The target is an ABM domain-containing protein.

Target sequence: MTNSTSAAVPNTPVVPDVDVPVTVINTMSVPAAQRDLFLQRWRDSAQYMAAAPGFRRTRMFQAVGEAAEAVFVNVGDWDSGTSLRNALGTPEWRELTLRIQNDLDLTARPMIYHLALELAPGDVLSR

Starting nanobody (both chains are numbered sequentially): QVQLQESGGGLVQAGGSLRLSCAASGQDVSNYDMGWFRQAPGKEREFVALITSSGDSPYYADSVQGRFTISRDNAETTVYLQMNSLKPEDTAVYYCAALPGAEYSLIGAPLYWGQGTQVTVSS

This is the structural model for those sequences.
């Protein structure tokens, strides 16, 4: 018996409905031939997010080197889990998600984080 | 596992009407947002209509607003797209989609698609 629909959600994090900052880190890959299409579709998604209430910043990092797959890490900062959740709940976002996920051989592993430690030049960690 | 099957496509003259149906099976989709998307040859798949699971609130693409109506019957796990005043530019394969709730909608979240039904509008 295969029943993977709702129970399969353990591999995709729940965006918490909390009034504290969250960071989304999403590790993604596509076949190298799909790199430009992926970045084009991601630009549309990023532009949507930039207009959403509570958005702070997003940065897309591309792995260095040549490989059969193009690998990216996106780091997105939000004022709160609630603000992220509101941005994800619109028809516009649903359409953008479909464009990225349907027409690309995309692997994605998103996770949601709180900042646990930050150290800048000159800082000294306290006990 | 959610399986979606579209039906009701076909050939129709411009100005005519068609009603598409999307039957869901395998799991209860009453908590999913349900949508219709379409893809014409050589074009990207585009949004047509969405109906939310809460409040059954419909949303439409500008190109179909006022001509198409999305509805759902949760008792029968079926979503409908009533298409009126059809134009040749509505010609496409129409896909039903099931989208999990906002709390899971990060890139990478599972989405479920039907196999598509062809709609052809002749002039």
């Amino acid at each position: 018996m295969t029943n993977s629909t709702s129970a399969a959600v353990p591999n995709t994090p729940v965006v918490p409905d909390v009034d504290v900052p969250v960071t989304v880190i999403n590790t993604m890959s596509v076949p190298a031939a799909q790199r430009d299409l992926f970045l084009q579709r991601w630009r549309d998604s990023a532009q949507y997010m930039a207009a959403a209430p509570g958005f702070r910043r997003t940065r897309m990092f591309q792995a260095v080197g040549e490989a059969a797959e193009a690998v990216f890490v996106n780091v997105g900062d939000w004022d709160s889990g609630t603000s992220l959740r509101n941005a994800l709940g619109t028809p516009e976002w649903r359409e953008l998600t479909l464009r990225i996920q349907n027409d690309l051989d995309l692997t994605a592993r998103p996770m949601i984080y709180h900042l646990a430690l930050e150290l800048a030049p000159g800082d000294v960690l306290s006990r | 596992q959610v399986q979606l099957q579209e039906s009701g496509g076909g050939l129709v003259q411009a100005g005519g009407s068609l009603r598409l149906s999307c039957a869901a099976s395998g799991q209860d989709v009453s908590n999913y947002d349900m949508g219709w998307f379409r893809q014409a040859p050589g074009k990207e798949r585009e949004f047509v209509a969405l109906i939310t699971s809460s409040g059954d609130s419909p949303y439409y693409a500008d190109s179909v607003q006022g001509r198409f109506t999305i509805s759902r019957d949760n008792a029968e796990t079926t979503v409908y797209l009533q298409m009126n005043s059809l134009k040749p530019e509505d010609t496409a394969v129409y896909y039903c989609a099931a989208l999990p709730g906002a709390e899971y909608s990060l890139i990478g979240a599972p989405l479920y698609w039907g196999q598509g039904t062809q709609v052809t509008v002749s002039s």

All structures here were predicted, and every binding outcome was computed from them rather than measured.

## Variant 1: position 101

Mutating G to P at position 101 in CDR3 improved predicted binding, and this became the working design. Glycine and proline both only grazed target R94, so the contacts did not explain the gain. Proline restricts the backbone and may have steadied the loop.

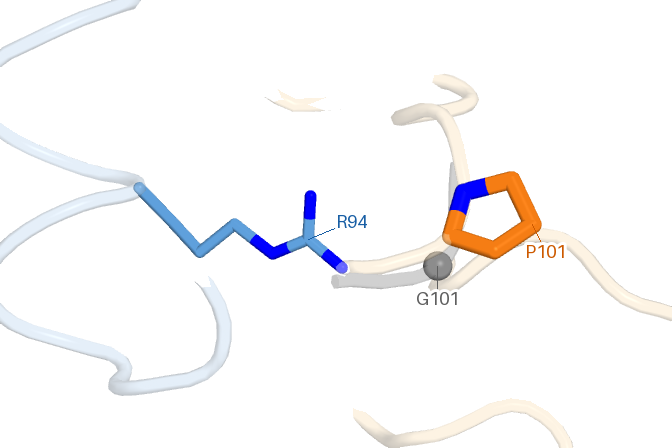
G to P at position 101 near target R94, with the old side chain in gray, the new one in orange and the target in blue. Dashes in these pictures mark polar contacts in a single prediction; a bond that most other predictions lack is treated as absent in the text.

## Variant 2: position 28

With D to T at position 28 in CDR1, predicted binding was essentially unchanged. Threonine kept the packing against target A7 and the backbone hydrogen bond with A8, and added one with S6. Target L98 traded binder L111 for binder R45 as a partner. These changes brought no clear benefit, and the mutation was not kept.

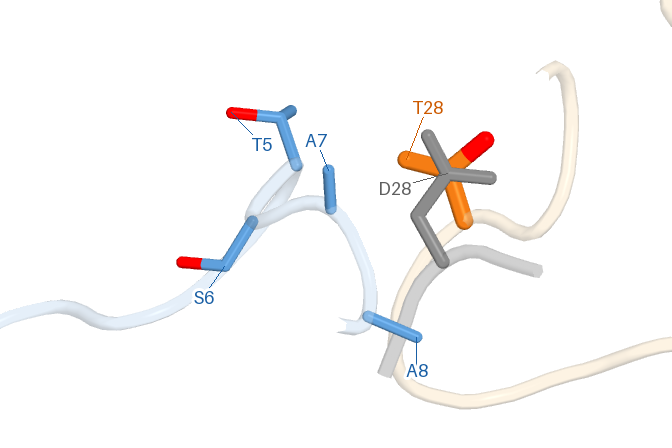
D to T at position 28 beside target T5, S6, A7 and A8.

## Variant 3: position 108

G to D at position 108 in CDR3 was predicted to impair binding severely. The glycine backbone had hydrogen-bonded to target Q101, whereas the mutant could not be placed reliably on the target. There was probably little room for a side chain here, especially a charged one. Glycine stayed.

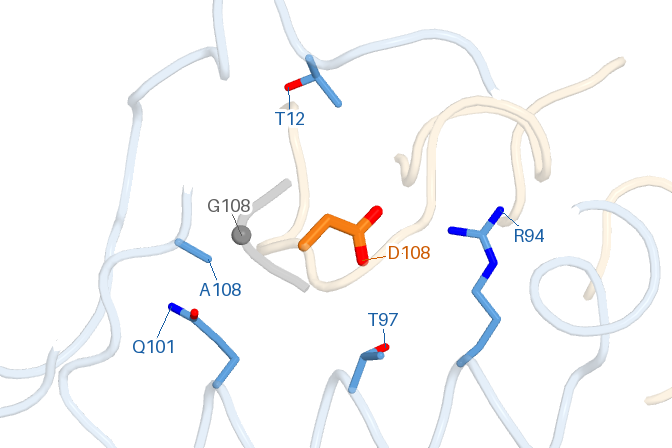
G to D at position 108 among target T12, R94, T97, Q101 and A108.

## Variant 4: positions 52, 55 and 109

T to I at position 52, G to D at position 55 and A to G at position 109 together reduced predicted binding. In CDR2, position 52 went from no stable contact to brushing target P91, while position 55 remained unengaged. In CDR3, G109 preserved the backbone hydrogen bond to target Q101. Elsewhere, binder Q27 and Y32 left target A8, and binder Y104 lost its backbone hydrogen bond to target T12. No single mutation could be blamed, and the set was dropped.

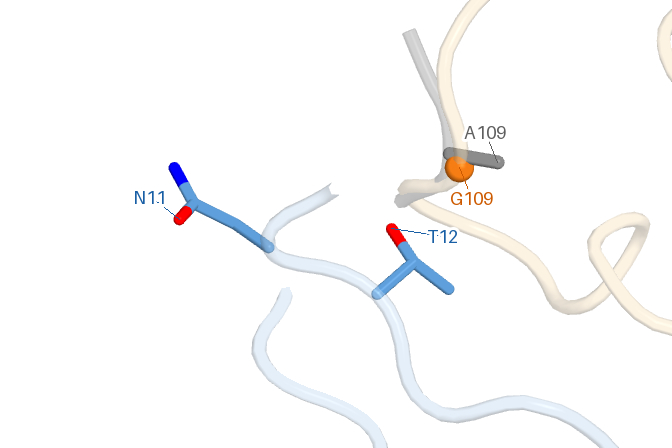
A to G at position 109 near target N11 and T12.

## Variant 5: position 99

After L to I at position 99 in CDR3, predicted affinity decreased. Both residues rested against target R94, but binder S105 lost its hydrogen bond to that arginine, and binder L50 separated from target P91. Isoleucine branches closer to the backbone, which may have nudged the loop out of alignment. Leucine was retained.

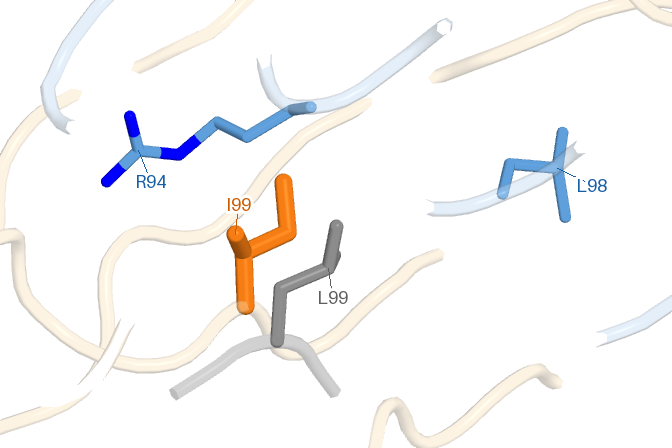
L to I at position 99 with target R94 and L98.

## Variant 6: position 100

Changing P to F at position 100 in CDR3 lowered predicted affinity. The backbone hydrogen bond to target R94 survived and the new ring reached target P10, but binder Q27 and Y32 lost their packing against target A8. The added contact apparently did not make up for disturbing CDR1, and the working design kept proline.

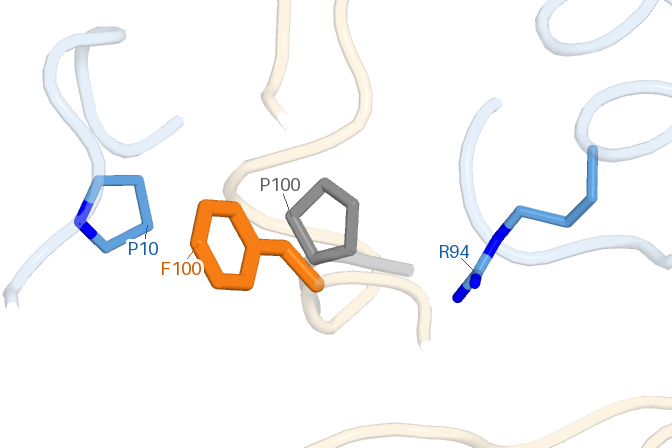
P to F at position 100 with target P10 and R94.

## Variant 7: positions 28, 99 and 104

This variant combined D to F at position 28, L to K at position 99 and Y to R at position 104, and predicted binding fell sharply. The nanobody shifted on the target. Its F28 lost the contacts with target A7 and A8, and its K99 lay against target L98 instead of R94. Binder R104 still engaged target T12 and V14 but exchanged P10 for V9. Binder P100 also lost its hydrogen bond to target R94.

Adding positive charge near target R85 and R94 may have been unfavorable, though the mutations' effects could not be separated. None was kept.

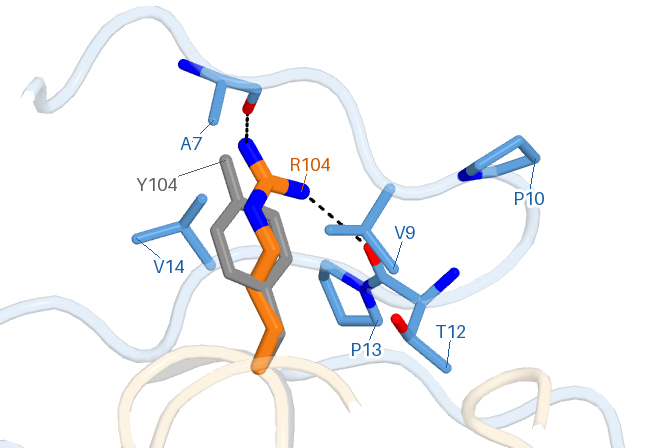
Y to R at position 104 near target V9, P10, T12 and V14.

## Variant 8: position 105

S to E at position 105 in CDR3 greatly reduced predicted binding and was discarded. Serine had hydrogen-bonded to target R94 and, through its backbone, to W93. With glutamate, no dependable binding mode emerged. Although glutamate can pair with arginine, it was probably too long for the space serine occupied.

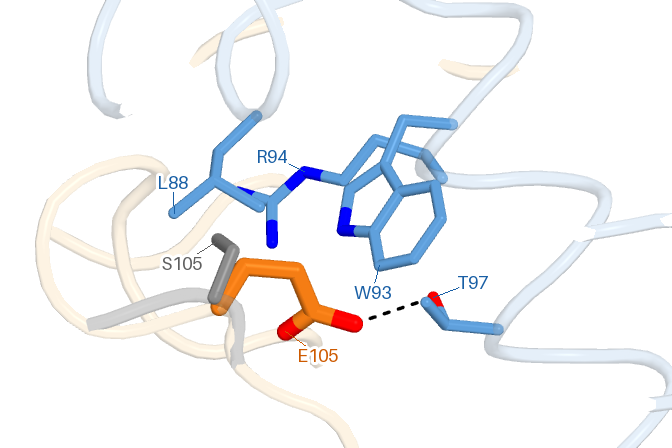
S to E at position 105 among target L88, W93, R94 and T97.

## Variant 9: position 107

I to S at position 107 in CDR3 caused a large drop in predicted affinity. Isoleucine had nestled among target W42, W93, T97 and I100, with its backbone hydrogen-bonded to N26. The mutant's placement was uncertain, plausibly because a small polar side chain could not fill this largely hydrophobic pocket. Isoleucine stayed.

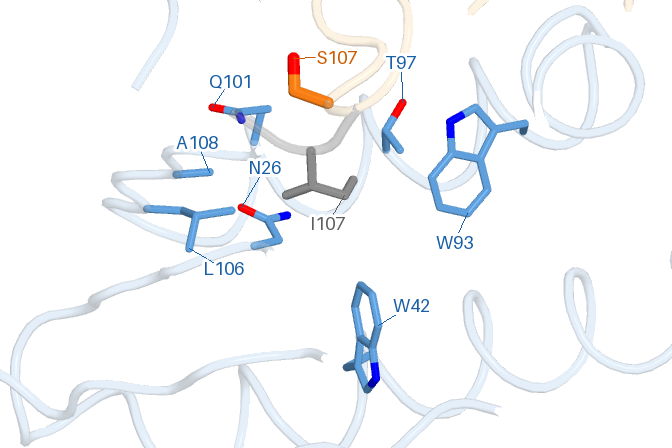
I to S at position 107 with target N26, W42, W93 and T97.

## Variant 10: positions 59, 105 and 108

Y to W at position 59, S to N at position 105 and G to P at position 108 were jointly predicted to impair binding strongly. Binder Y59 had leaned on target P91, while binder S105 and G108 had hydrogen-bonded to target W93, R94 and Q101. No convincing complex was obtained, and the set was rejected. Crowding at positions 105 and 108 would fit variants 3 and 8, but the tryptophan could also have contributed.

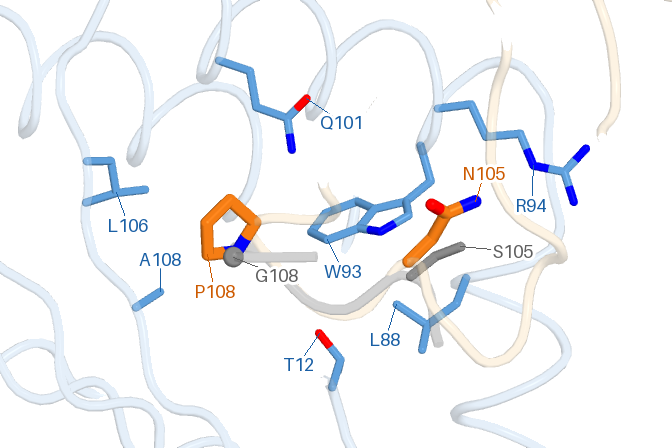
G to P at position 108 and S to N at position 105 near target W93, R94, Q101 and A108.

## Variant 11: position 32

With Y to E at position 32 in CDR1, predicted binding was reduced. Tyrosine had covered target A8 and P10, whereas glutamate found no lasting partner. Binder Q27 also left target A8, and binder Y104 lost its hydrogen bond to target T12. An aromatic ring likely suited this nonpolar stretch better than a carboxylate, and tyrosine was kept.

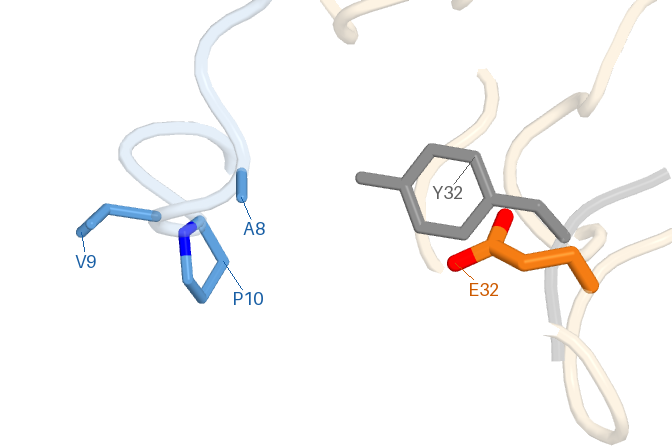
Y to E at position 32 beside target A8, V9 and P10.

## Variant 12: position 107

Mutating I to V at position 107 decreased predicted affinity, so the working design stood. Valine kept the backbone hydrogen bond to target N26 and the packing with W93 and I100, but no longer reached W42 or T97. The penalty was smaller than with serine, suggesting that both hydrophobicity and size mattered in this pocket.

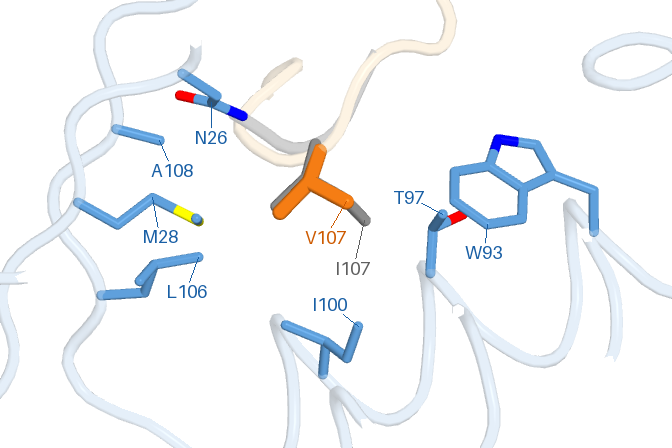
I to V at position 107 among target N26, W93, T97 and I100.

## Variant 13: positions 55, 109 and 111

This variant combined G to D at position 55, A to G at position 109 and L to A at position 111, and predicted affinity increased greatly. It became the working design.

The nanobody settled into a different orientation, with its position 55 still making no stable contact. Binder position 109 exchanged its hydrogen bond to target Q101 for backbone pairing with target A108. Where binder L111 had pressed against target L98 and Q101, alanine only skimmed target L106. In the framework, F37 moved from target L98 to N102, and binder R45 gained hydrogen bonds to that asparagine. Binder Y32 and L50 gave up target A8 and P91, respectively.

Smaller residues at positions 109 and 111 may have let CDR3 approach the target strand. Variant 4 shared the mutations at 55 and 109, which hints at a role for position 111, but it also altered position 52, so the credit belongs to the combination.

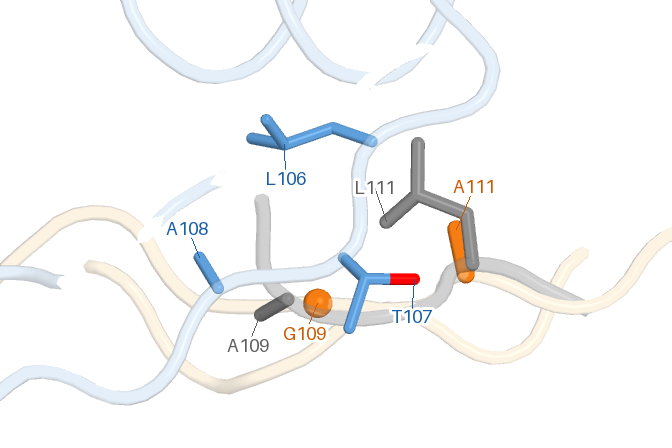
A to G at position 109 and L to A at position 111 near target L106, T107 and A108, with the old binder overlaid on the new pose.

## Variant 14: positions 28, 52 and 56

After D to T at position 28, T to I at position 52 and D to G at position 56, predicted binding was far weaker. The complex could not be modelled with confidence, yet none of the replaced residues had consistently touched the target, so contacts offered no explanation. An indirect effect on loop shape was possible. The mutations were dropped.

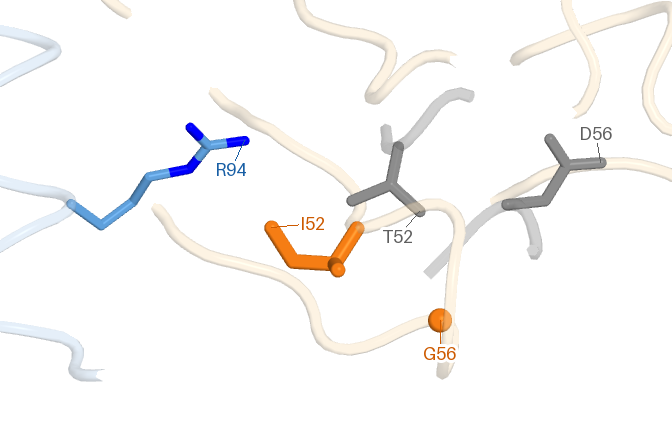
T to I at position 52 and D to G at position 56 with target R94.

## Variant 15: position 32

Y to I at position 32 was predicted to impair binding greatly and was not adopted. Isoleucine lost tyrosine's packing against target P10, and the nanobody moved. Earlier contacts returned, with binder F37, F47 and Y59 meeting target L98, E95 and P91, respectively, while binder R45 lost its hydrogen bond to the backbone of target N102. The tyrosine may therefore have helped hold the newer orientation.

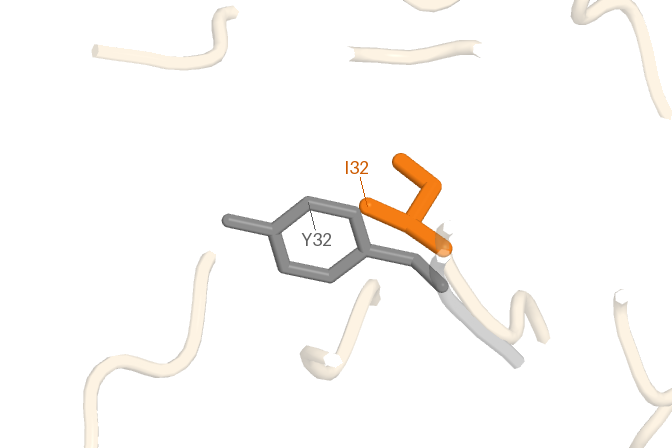
Y to I at position 32, with the old binder overlaid on the new pose and no target residue near enough to draw.

## Variant 16: positions 32, 100 and 106

Combining Y to L at position 32, P to A at position 100 and L to S at position 106 sharply decreased predicted affinity. Binder Y32 had touched target P10, the backbone of binder P100 had bonded to target Q101, and binder L106 had sat among target V24, L88, P110 and I112. The mutant had no well-defined placement. Removing leucine from that hydrophobic patch was a plausible cause, though it was never tested alone. All three original residues stayed.

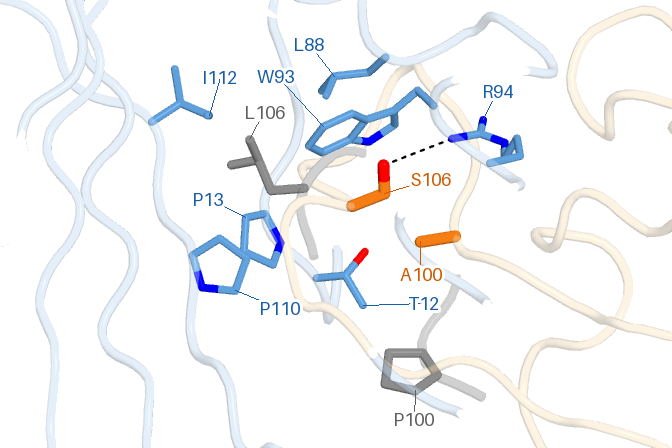
L to S at position 106 and P to A at position 100 near target L88, W93, R94, P110 and I112.

## Variant 17: positions 31, 32 and 108

With N to W at position 31, Y to M at position 32 and G to Q at position 108, predicted binding was greatly reduced. Binder N31 and Y32 had lain against target V9 and P10, and binder G108 had lightly brushed target T12, Q101, L106, A108 and P110. No trustworthy arrangement was found for the mutant. Glutamine may have overfilled that enclosed spot, although the CDR1 mutations could share the blame. The set was rejected.

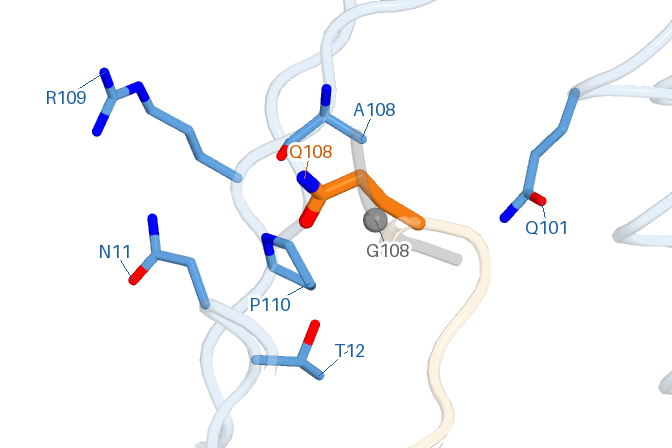
G to Q at position 108 among target T12, Q101, A108 and P110.

## The resulting design

The best design was variant 13, carrying G to D at position 55, G to P at position 101, A to G at position 109 and L to A at position 111. Its predicted binding was far better than the starting nanobody's, with moderate confidence in the modelled interface.

Final sequence: QVQLQESGGGLVQAGGSLRLSCAASGQDVSNYDMGWFRQAPGKEREFVALITSSDDSPYYADSVQGRFTISRDNAETTVYLQMNSLKPEDTAVYYCAALPPAEYSLIGGPAYWGQGTQVTVSS

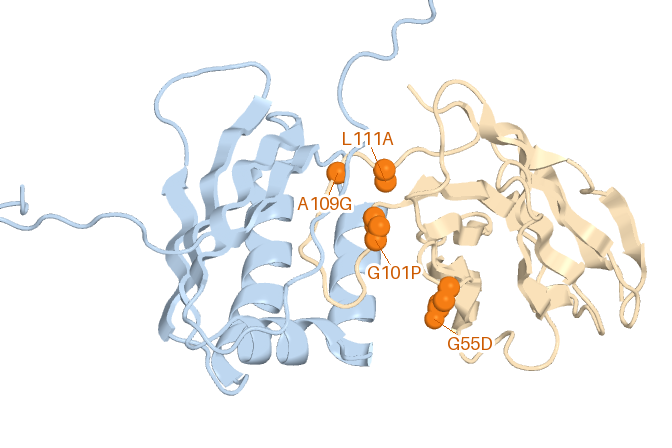
The final complex, with the target in pale blue, the binder in pale orange and side chains that differ from the start as orange spheres.

The predictions favor a binder whose CDR3 fills the target's hydrophobic pockets. That means leucine at position 106 against target V24, L88, P110 and I112, and isoleucine at 107 against target W42, W93, T97 and I100. Small residues suit the flanks: serine at 105, glycine at 108 and, as a combination, glycine at 109 with alanine at 111. Earlier in the loop, leucine at 99 and prolines at 100 and 101 were preferred. In the final model, binder E103 also formed a salt bridge with target R94, and the backbone of binder Y104 paired with target V15 and L88.

Outside CDR3, the predictions favor tyrosine at position 32 against target P10, and an orientation that gathers framework F37, R45 and W113 around target N102. They argue against enlarging binder positions 105 or 108, making the hydrophobic anchors smaller or polar, and removing the aromatic ring at position 32.